# Varying an antibody Fv against a Campylobacterota DUF86 protein

The target was a DUF86 domain-containing protein from Campylobacterota.

Target sequence: MYDKEIVIDLLHHMIDATEKILHRNRDICSIDDYLQDDNSLMLLDSICMQLIAIGEAVKKIDKETDKKLFKNYTTIPWREVAGMRDILSHHYFDLNAEVVYEVTTEHILNLQTVLKEILNDYP

Starting Fv, numbered sequentially along the heavy (H:) and light (L:) chains: VH: EVQLQQPGPVLVKPGASVRMSCKASGYTFTDHDMNWVKQSHGKSLEWIGIIDPDDGEAKYNQKFKGKATLTVDTSSSTAYMELNSLTSEDSAVYYCTRTEQLFLFYSTIAYWGQGTSVTVSS VL: DVVLTQTPLSLPVNIGDQASISCKSTKSLLYGKYNSRLDWYLQKPGQSPQLLIYLASKRLSGVPDRFSGSGSGTDFTLKISRVEAEDLGVYYCFQNLDDFTFGSGTKLEIK

Modelled complex:
């Protein structure tokens, strides 16, 4: 009972984070756009924080569900998503900009779609 | 410091089985998949399979289904591979290797044990 | 199944030379729009393979910048701008898109 409500809440927070990432990234056309000035670097940092929050939520959901929820949704590499903090927190701006650009152009929409699917399938 | 300890050389007879270990240290054993790779003398490397130490589920290269069995013991942080019905074609160096996440949505084999040399000889 | 073909199989060089190794895949290794799932390994004599390059062109931390990877899709190249003695050994390309497959190897050796 309580575990279901915690999981649903975390899924909603993850979806909200993906919306924030998409909105913040709307005018970015290249990796270099993140690195132009202090405002661009602040934007990069804000997106990194949302990605880190998504990774931490994956870890918490895996703990609550004994790793059984995400196993059925194999198009997302959940272990790699959960490792986001280590990838971003150990890199400087150039490497973080590259990771963020890859995620936003190649993966974030699919991640959001799968999260919405999980939430819809979960009573 | 990440370490993958594999035993030294073994000599086995045709038709026998061998079980080799890979003892992991310096990291949380259940956070990273373990792979096994065969290297025959004068031949390229061949991937045998991968095991998720958290749930014990393994996937195999089709060539090695029925030949190799991958298991883990999480209490000792040790991965195992058993090879059955040994022939001279099984004489090789066998590596355990840990998966490493290098990029979001990309992991590859990065940490390698020193390998166990298996010689099948009558 | 994906087959990786390396050329040349043996590459004799002098120290200080530039070296170039080719890897060709029977199937496109593109992953998304930009990255190909191809890695490069070096196996020095008596050692385990060590990762040098991942996603075709990204150097692993600690790998000297004289190593560079290039290519996309099916055709890939590893270059060493100035060969040093520690670079000698066998180089393997490796694909990580559909199962795992190693190339046949290229031995970099002294002329």
């Amino acid at each position: 009972m309580y575990d279901k409500e915690i999981v649903i809440d975390l899924l909603h927070h993850m979806i909200d984070a993906t919306e924030k990432i998409l909105h913040r990234n709307r005018d970015i056309c290249s990796i270099d756009d993140y690195l132009q000035d202090d405002n661009s670097l602040m934007l990069l940092d804000s997106i990194c924080m949302q990605l880190i929050a998504i990774g931490e939520a994956v870890k918490k959901i895996d703990k609550e569900t004994d790793k059984k929820l995400f196993k059925n949704y194999t198009t997302i590499p959940w272990r790699e998503v959960a490792g986001m903090r280590d990838i971003l927190s150990h890199h400087y701006f150039d490497l973080n900009a590259e990771v963020v650009y890859e995620v936003t152009t190649e993966h974030i929409l699919n991640l959001q779609t799968v999260l919405k699917e999980i939430l819809n399938d979960y009573p | 410091e990440v370490q993958l300890q594999q035993p030294g050389p073994v000599l086995v007879k045709p038709g026998a089985s061998v079980r080799m270990s890979c003892k992991a240290s310096g990291y949380t054993f259940t956070d990273h998949d373990m792979n096994w790779v065969k290297q025959s003398h004068g031949k390229s490397l061949e991937w045998i399979g991968i095991i998720d130490p958290d749930d014990g589920e393994a996937k195999y290269n089709q060539k090695f289904k029925g030949k190799a069995t991958l298991t883990v013991d999480t209490s000792s942080s040790t991965a195992y591979m058993e090879l059955n019905s040994l022939t001279s074609e099984d004489s090789a160096v066998y590596y355990c290797t840990r998966t490493e996440q290098l990029f979001l949505f990309y992991s590859t084999i990065a940490y390698w044990g020193q390998g166990t040399s298996v010689t099948v000889s009558s | 199944d994906v087959v990786l073909t390396q050329t040349p199989l043996s590459l004799p060089v002098n120290i200080g030379d530039q070296a170039s190794i080719s890897c060709k895949s029977t199937k496109s290794l593109l992953y998304g729009k930009y990255n190909s799932r191809l890695d490069w390994y070096l196996q020095k004599p008596g050692q385990s393979p060590q990762l040098l390059i991942y996603l075709a062109s990204k150097r692993l931390s600690g790998v000297p910048d004289r190593f560079s990877g290039s290519g996309s899709g099916t055709d890939f190249t590893l270059k060493i701008s100035r060969v040093e003695a520690e670079d000698l050994g066998v180089y393997y390309c490796f694909q990580n898109l559909d199962d795992f497959t190693f190339g046949s190897g290229t031995k970099l050796e002294i002329k």

None of these binders was made or tested, and all structures and binding effects are predictions.

## 1. L:G32->S

L:G32, in CDR-L1, only grazed the target's E106. With serine there, the target was predicted to be held about as tightly, and the baseline stayed. The serine hydrogen-bonded to target E102 and rested against E106, but that bond may only have repaid the cost of displacing water.

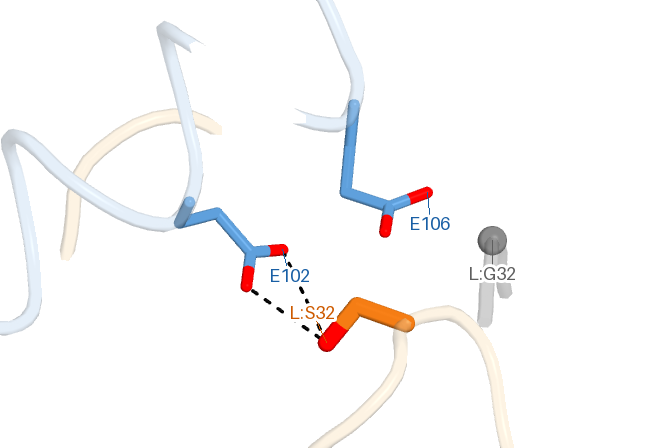
L:G32->S with target E102 and E106, showing the old residue in gray, the new in orange and the target in blue. Each close-up shows one of several predicted models, with close polar atoms joined by dashes; the text follows the consensus of the predictions, so the two can differ.

## 2. L:Y34->D

L:Y34, in the same loop, lay against target Y101. Aspartate was likely a setback for predicted binding and was dropped. The variant could not be placed reliably, but a negative charge was plausibly unwelcome in a loop facing target E102 and E106.

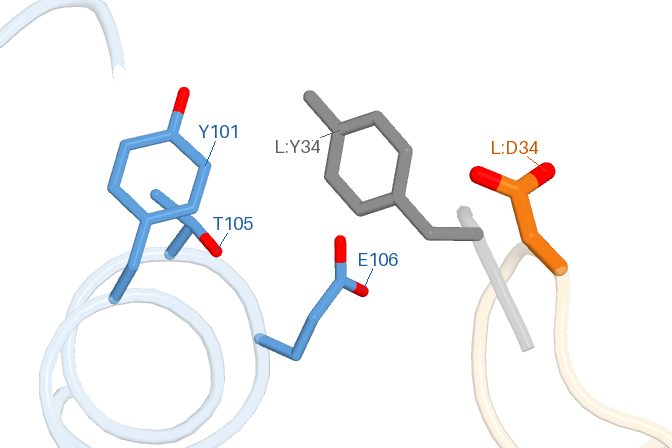
L:Y34->D with target Y101, T105 and E106.

## 3. H:F105->T

H:F105, in CDR-H3, sat against target P77, V81 and H107. With threonine, the model indicated impaired binding, so phenylalanine stayed. No dependable pose emerged; a small, polar side chain probably covered too little of this largely nonpolar patch.

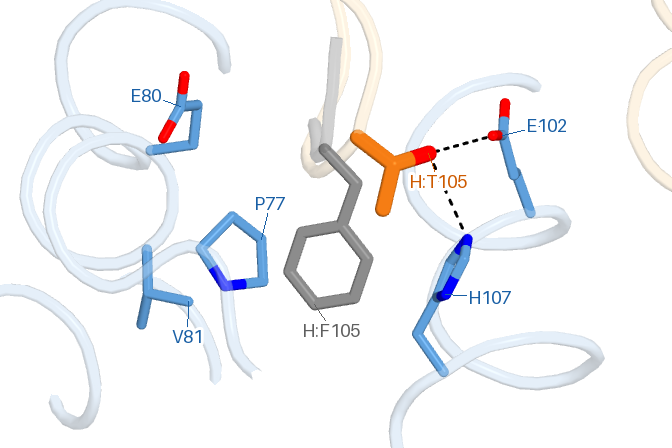
H:F105->T with target P77, E80, V81, E102 and H107.

## 4. H:L104->W

The neighbouring H:L104 contacted M84, V99 and V103 on the target's helices. After replacement with tryptophan, the modelled interface was plausibly less stable, and the variant was set aside. Its geometry was uncertain, though the indole may have been too bulky for the space.

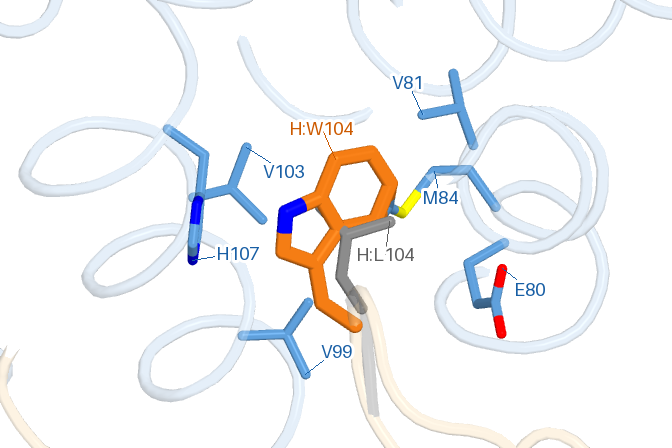
H:L104->W with target E80, V81, M84, V99, V103 and H107.

## 5. H:F105->S, H:S107->A, L:Y31->F and L:N35->S

In CDR-H3, H:F105 covered target P77, V81 and H107, and H:S107 hydrogen-bonded to target E80. In CDR-L1, L:Y31 leaned on target H107, and L:N35 hydrogen-bonded to target E102. Had these four replacements been adopted, the expected hold on the target would have been weaker, so the baseline stood.

There was no trustworthy pose to inspect. Losing the H:F105 ring was a reasonable suspect, given variant 3, but its share could not be separated from the others.

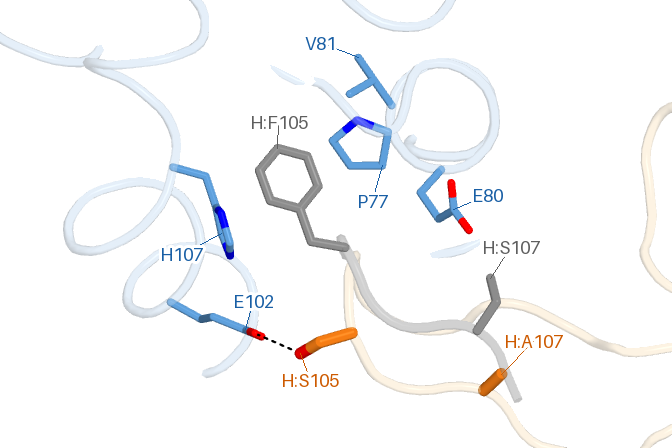
H:F105->S and H:S107->A with target P77, E80, V81, E102 and H107.

## 6. H:F105->W

This variant enlarged the ring that lay on target P77, V81 and H107. Tryptophan was likely a large improvement in predicted binding, and it entered the baseline.

The indole kept those contacts and reached target M84, V103 and L111. H:L104 also picked up target I87 and L88, while H:F103 lost its packing against target E98. The broader ring probably filled a hydrophobic recess between helices that phenylalanine had only partly occupied, which would also explain the result with threonine.

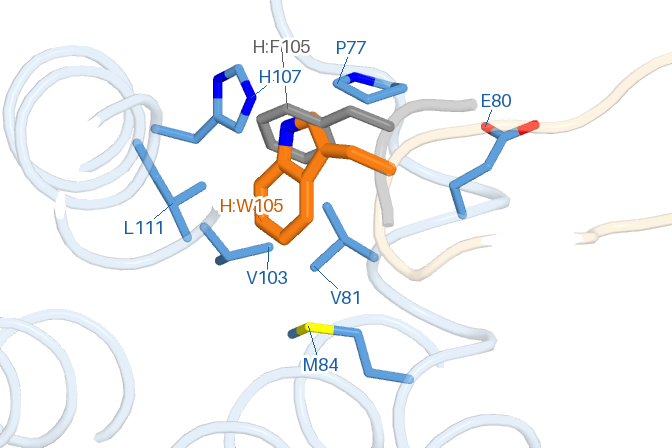
H:F105->W with target P77, E80, V81, M84, V103, H107 and L111.

## 7. H:L104->W

Tryptophan was tried again at H:L104, which now touched target M84, I87, L88, V99 and V103. The computed interface was plausibly far less stable, and leucine remained. Again the pose was unresolved. Two adjacent indoles may simply have overcrowded the site.

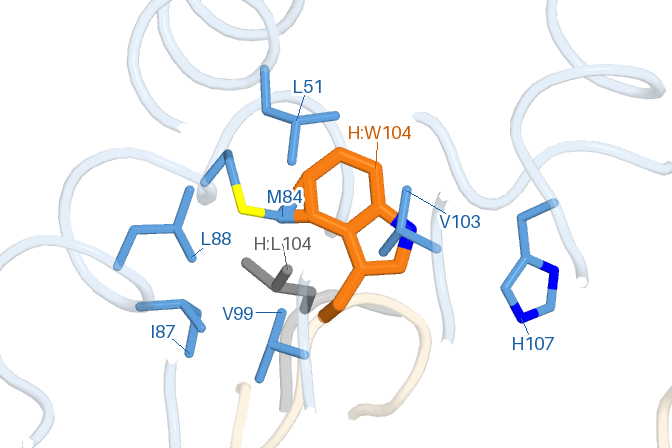
H:L104->W with target L51, M84, I87, L88, V99, V103 and H107.

## 8. H:L104->G

Glycine removed the same leucine side chain from among target M84, I87, L88, V99 and V103. The model returned greatly improved binding, and this variant became the baseline.

H:G104 only brushed the target, but H:W105 gained contacts with target E80 and I108, and H:F103 recovered target E98. Removing bulk, or freeing the backbone, probably let the flanking rings seat better. Leucine's own contacts had evidently been a poor guide to its worth.

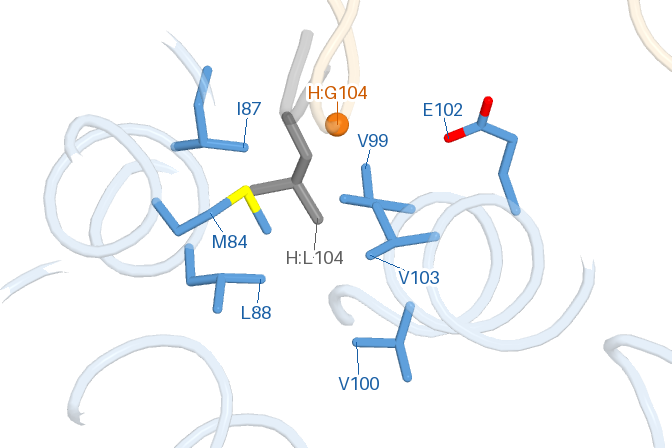
H:L104->G with target M84, I87, L88, V99, V100, E102 and V103.

## 9. H:E100->Q, L:L30->P, L:G32->S and L:Y34->G

Neither H:E100 in CDR-H3 nor L:L30 in CDR-L1 touched the target consistently. L:G32 grazed target E106, while L:Y34 by now rested on that glutamate and made a backbone hydrogen bond to it. With all four replacements, the target was expected to be held more tightly, and all were carried forward.

L:S32 hydrogen-bonded to target E102 and packed against it and E106, while L:N35 lost its bond to E102. The other three new residues made no lasting contact, so the contacts did not readily explain the gain. Less negative charge near an acidic surface, or a reshaped CDR-L1, might have helped, but no single replacement could be credited.

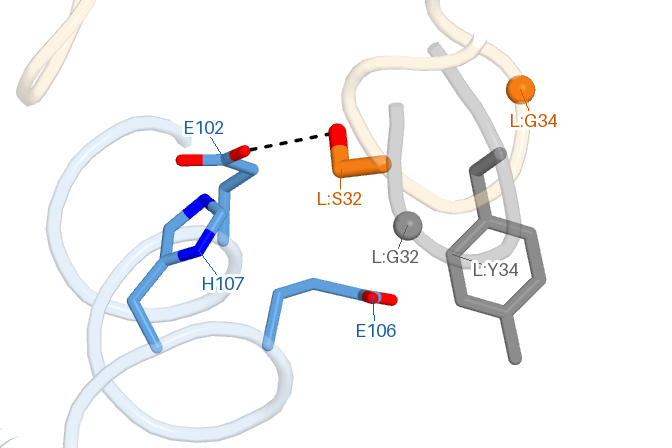
L:G32->S and L:Y34->G with target E102, E106 and H107, the old binder superposed on the new pose.

## 10. H:Y106->F

H:Y106, in CDR-H3, made only glancing contact with target E80. Phenylalanine was likely a wash for predicted affinity, and tyrosine was retained. The new ring touched E80 just as lightly, suggesting that the hydroxyl contributed little.

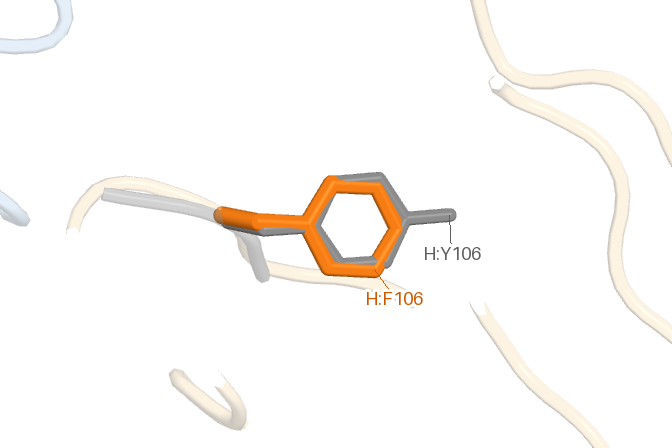
H:Y106->F, with no target residue near enough to be drawn.

## 11. L:S32->F

L:S32 lay against target E102 and E106, hydrogen-bonding to the former. For phenylalanine, the model gave severely impaired binding, so serine stayed.

The ring contacted both glutamates and target H107 but could not make the hydrogen bond. L:Y31 lost its contact with target H107, and the L:K33 backbone lost its bond to target E106. Since glycine had been tolerated here, bulk that disturbed the neighbours was a likelier cause than the missing hydroxyl.

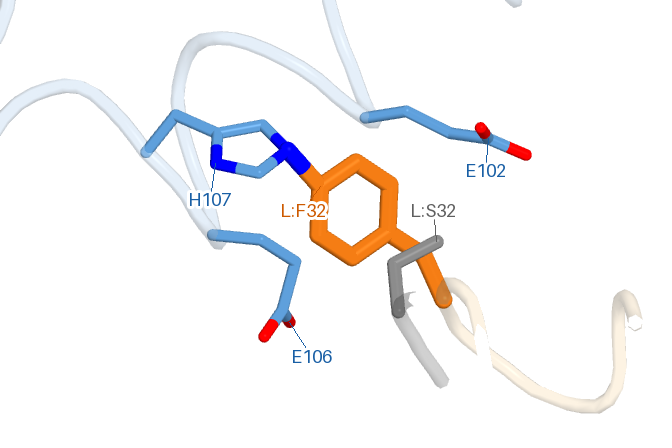
L:S32->F with target E102, E106 and H107.

## 12. H:D52->W, H:Q101->E, H:F103->L and H:W105->F

H:D52, in CDR-H2, formed salt bridges with target K67 and R79. In CDR-H3, H:Q101 hydrogen-bonded to the target's E80 backbone and lay along E80, G83 and I87. H:F103 covered target E98, V99 and E102, and H:W105 filled its recess. After these replacements the predicted interface was plausibly much less stable, and none was kept.

The pose shifted. H:W52 and H:L103 scarcely reached the target, H:E101 retained only target I87, and H:F105 fell short of target I108 and L111. Although L:K33 gained packing on target E106, H:D31 and H:D33 lost their links to target R79, as did H:E57 to target K71. Weakening the charged and hydrophobic anchors together probably caused the decline.

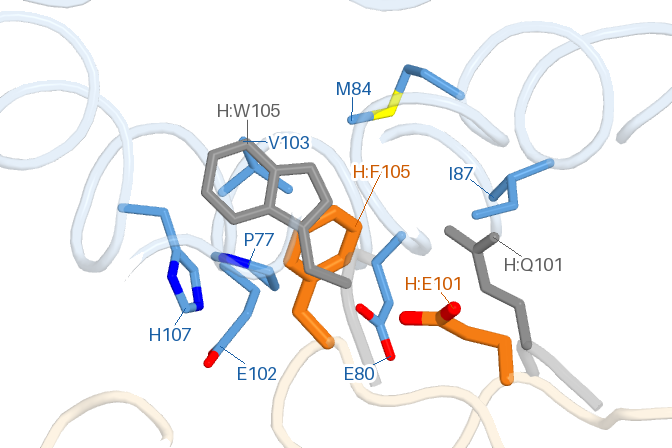
H:W105->F and H:Q101->E with target P77, E80, M84, I87, E102, V103 and H107.

## 13. H:D31->S, H:Y106->A, L:Y31->Q and L:S32->T

The backbone of H:D31, in CDR-H1, hydrogen-bonded to target R79, and H:Y106 skimmed target E80. L:Y31 rested on target H107, and L:S32 bonded to target E102. Had this set been adopted, the target would have been held more weakly, according to the prediction. The baseline was unchanged.

Both heavy-chain contacts survived. L:Q31, however, made no steady contact, L:T32 kept its packing without the hydrogen bond, and L:K33 lost its backbone bond to target E106. This pointed to CDR-L1 without singling out either replacement.

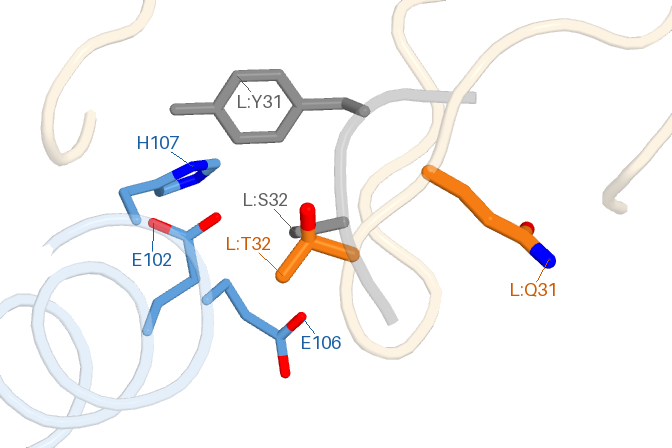
L:S32->T and L:Y31->Q with target E102, E106 and H107.

## 14. H:D33->E, H:F103->L, H:G104->Y and H:S107->N

H:D33, in CDR-H1, formed a salt bridge with target R79. H:F103 lay on target E98, V99 and E102, H:G104 brushed target M84, I87, V99 and V103, and H:S107 hydrogen-bonded to target E80. The combination was likely a major setback for modelled binding and was discarded.

In the shifted pose, H:E33 lost the salt bridge, H:L103 and H:Y104 hardly met the target, and H:N107 held target E80 through a backbone hydrogen bond. L:K33 gained packing on target E106, but H:D31 and H:D52 lost their links to target R79, and H:D54 its salt bridge to target K67. Tyrosine may have crowded the site as tryptophan seemed to, though it was never tried alone.

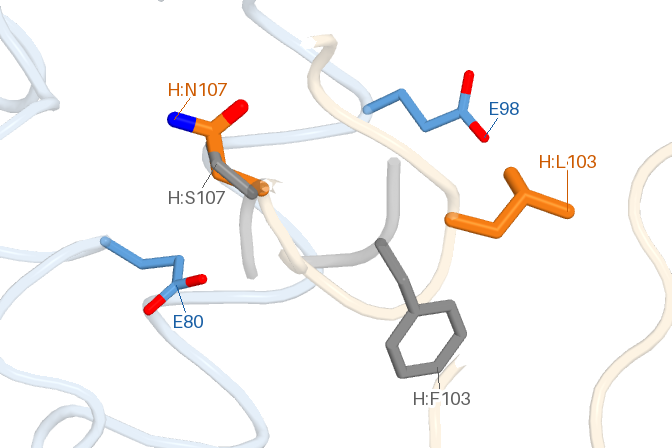
H:F103->L and H:S107->N with target E80 and E98, the old binder superposed on the new pose.

## The resulting design and what the target wants

Variant 9 was the best overall and was predicted to bind far better than the starting Fv. It carried H:E100->Q, H:L104->G, H:F105->W, L:L30->P, L:G32->S and L:Y34->G.

Final sequence: VH: EVQLQQPGPVLVKPGASVRMSCKASGYTFTDHDMNWVKQSHGKSLEWIGIIDPDDGEAKYNQKFKGKATLTVDTSSSTAYMELNSLTSEDSAVYYCTRTQQLFGWYSTIAYWGQGTSVTVSS VL: DVVLTQTPLSLPVNIGDQASISCKSTKSLPYSKGNSRLDWYLQKPGQSPQLLIYLASKRLSGVPDRFSGSGSGTDFTLKISRVEAEDLGVYYCFQNLDDFTFGSGTKLEIK

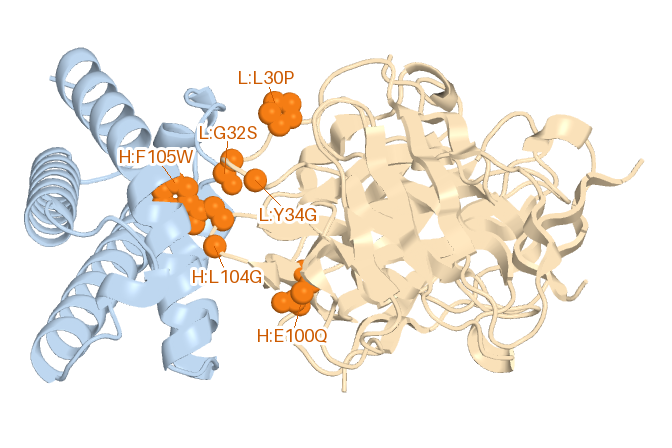
The whole final complex, with the target in pale blue, the binder in pale orange and side chains that differ from the start as orange spheres.

Above all, the predictions favored a large aromatic, H:W105, among target P77, V81, M84, V103, H107, I108 and L111, with the minimal H:G104 beside it. Around this core, H:F103 covered target E98, V99 and E102, while the polar H:Q101 and H:S107 hydrogen-bonded to target E80. The acidic H:D33, H:D52, H:D54 and H:E57 met the target's basic K67, K71 and R79. None of these supporting residues was varied alone, so their individual importance remained an inference.

In CDR-L1, the favored arrangement had the aromatic L:Y31 on target H107, a small residue such as L:S32 beside target E102, and the L:K33 backbone bonded to target E106. The predictions argued against small polar replacements for H:W105, bulky rings in place of H:G104 or L:S32, aspartate at light-chain position 34, and combinations that broke the salt bridges to target R79.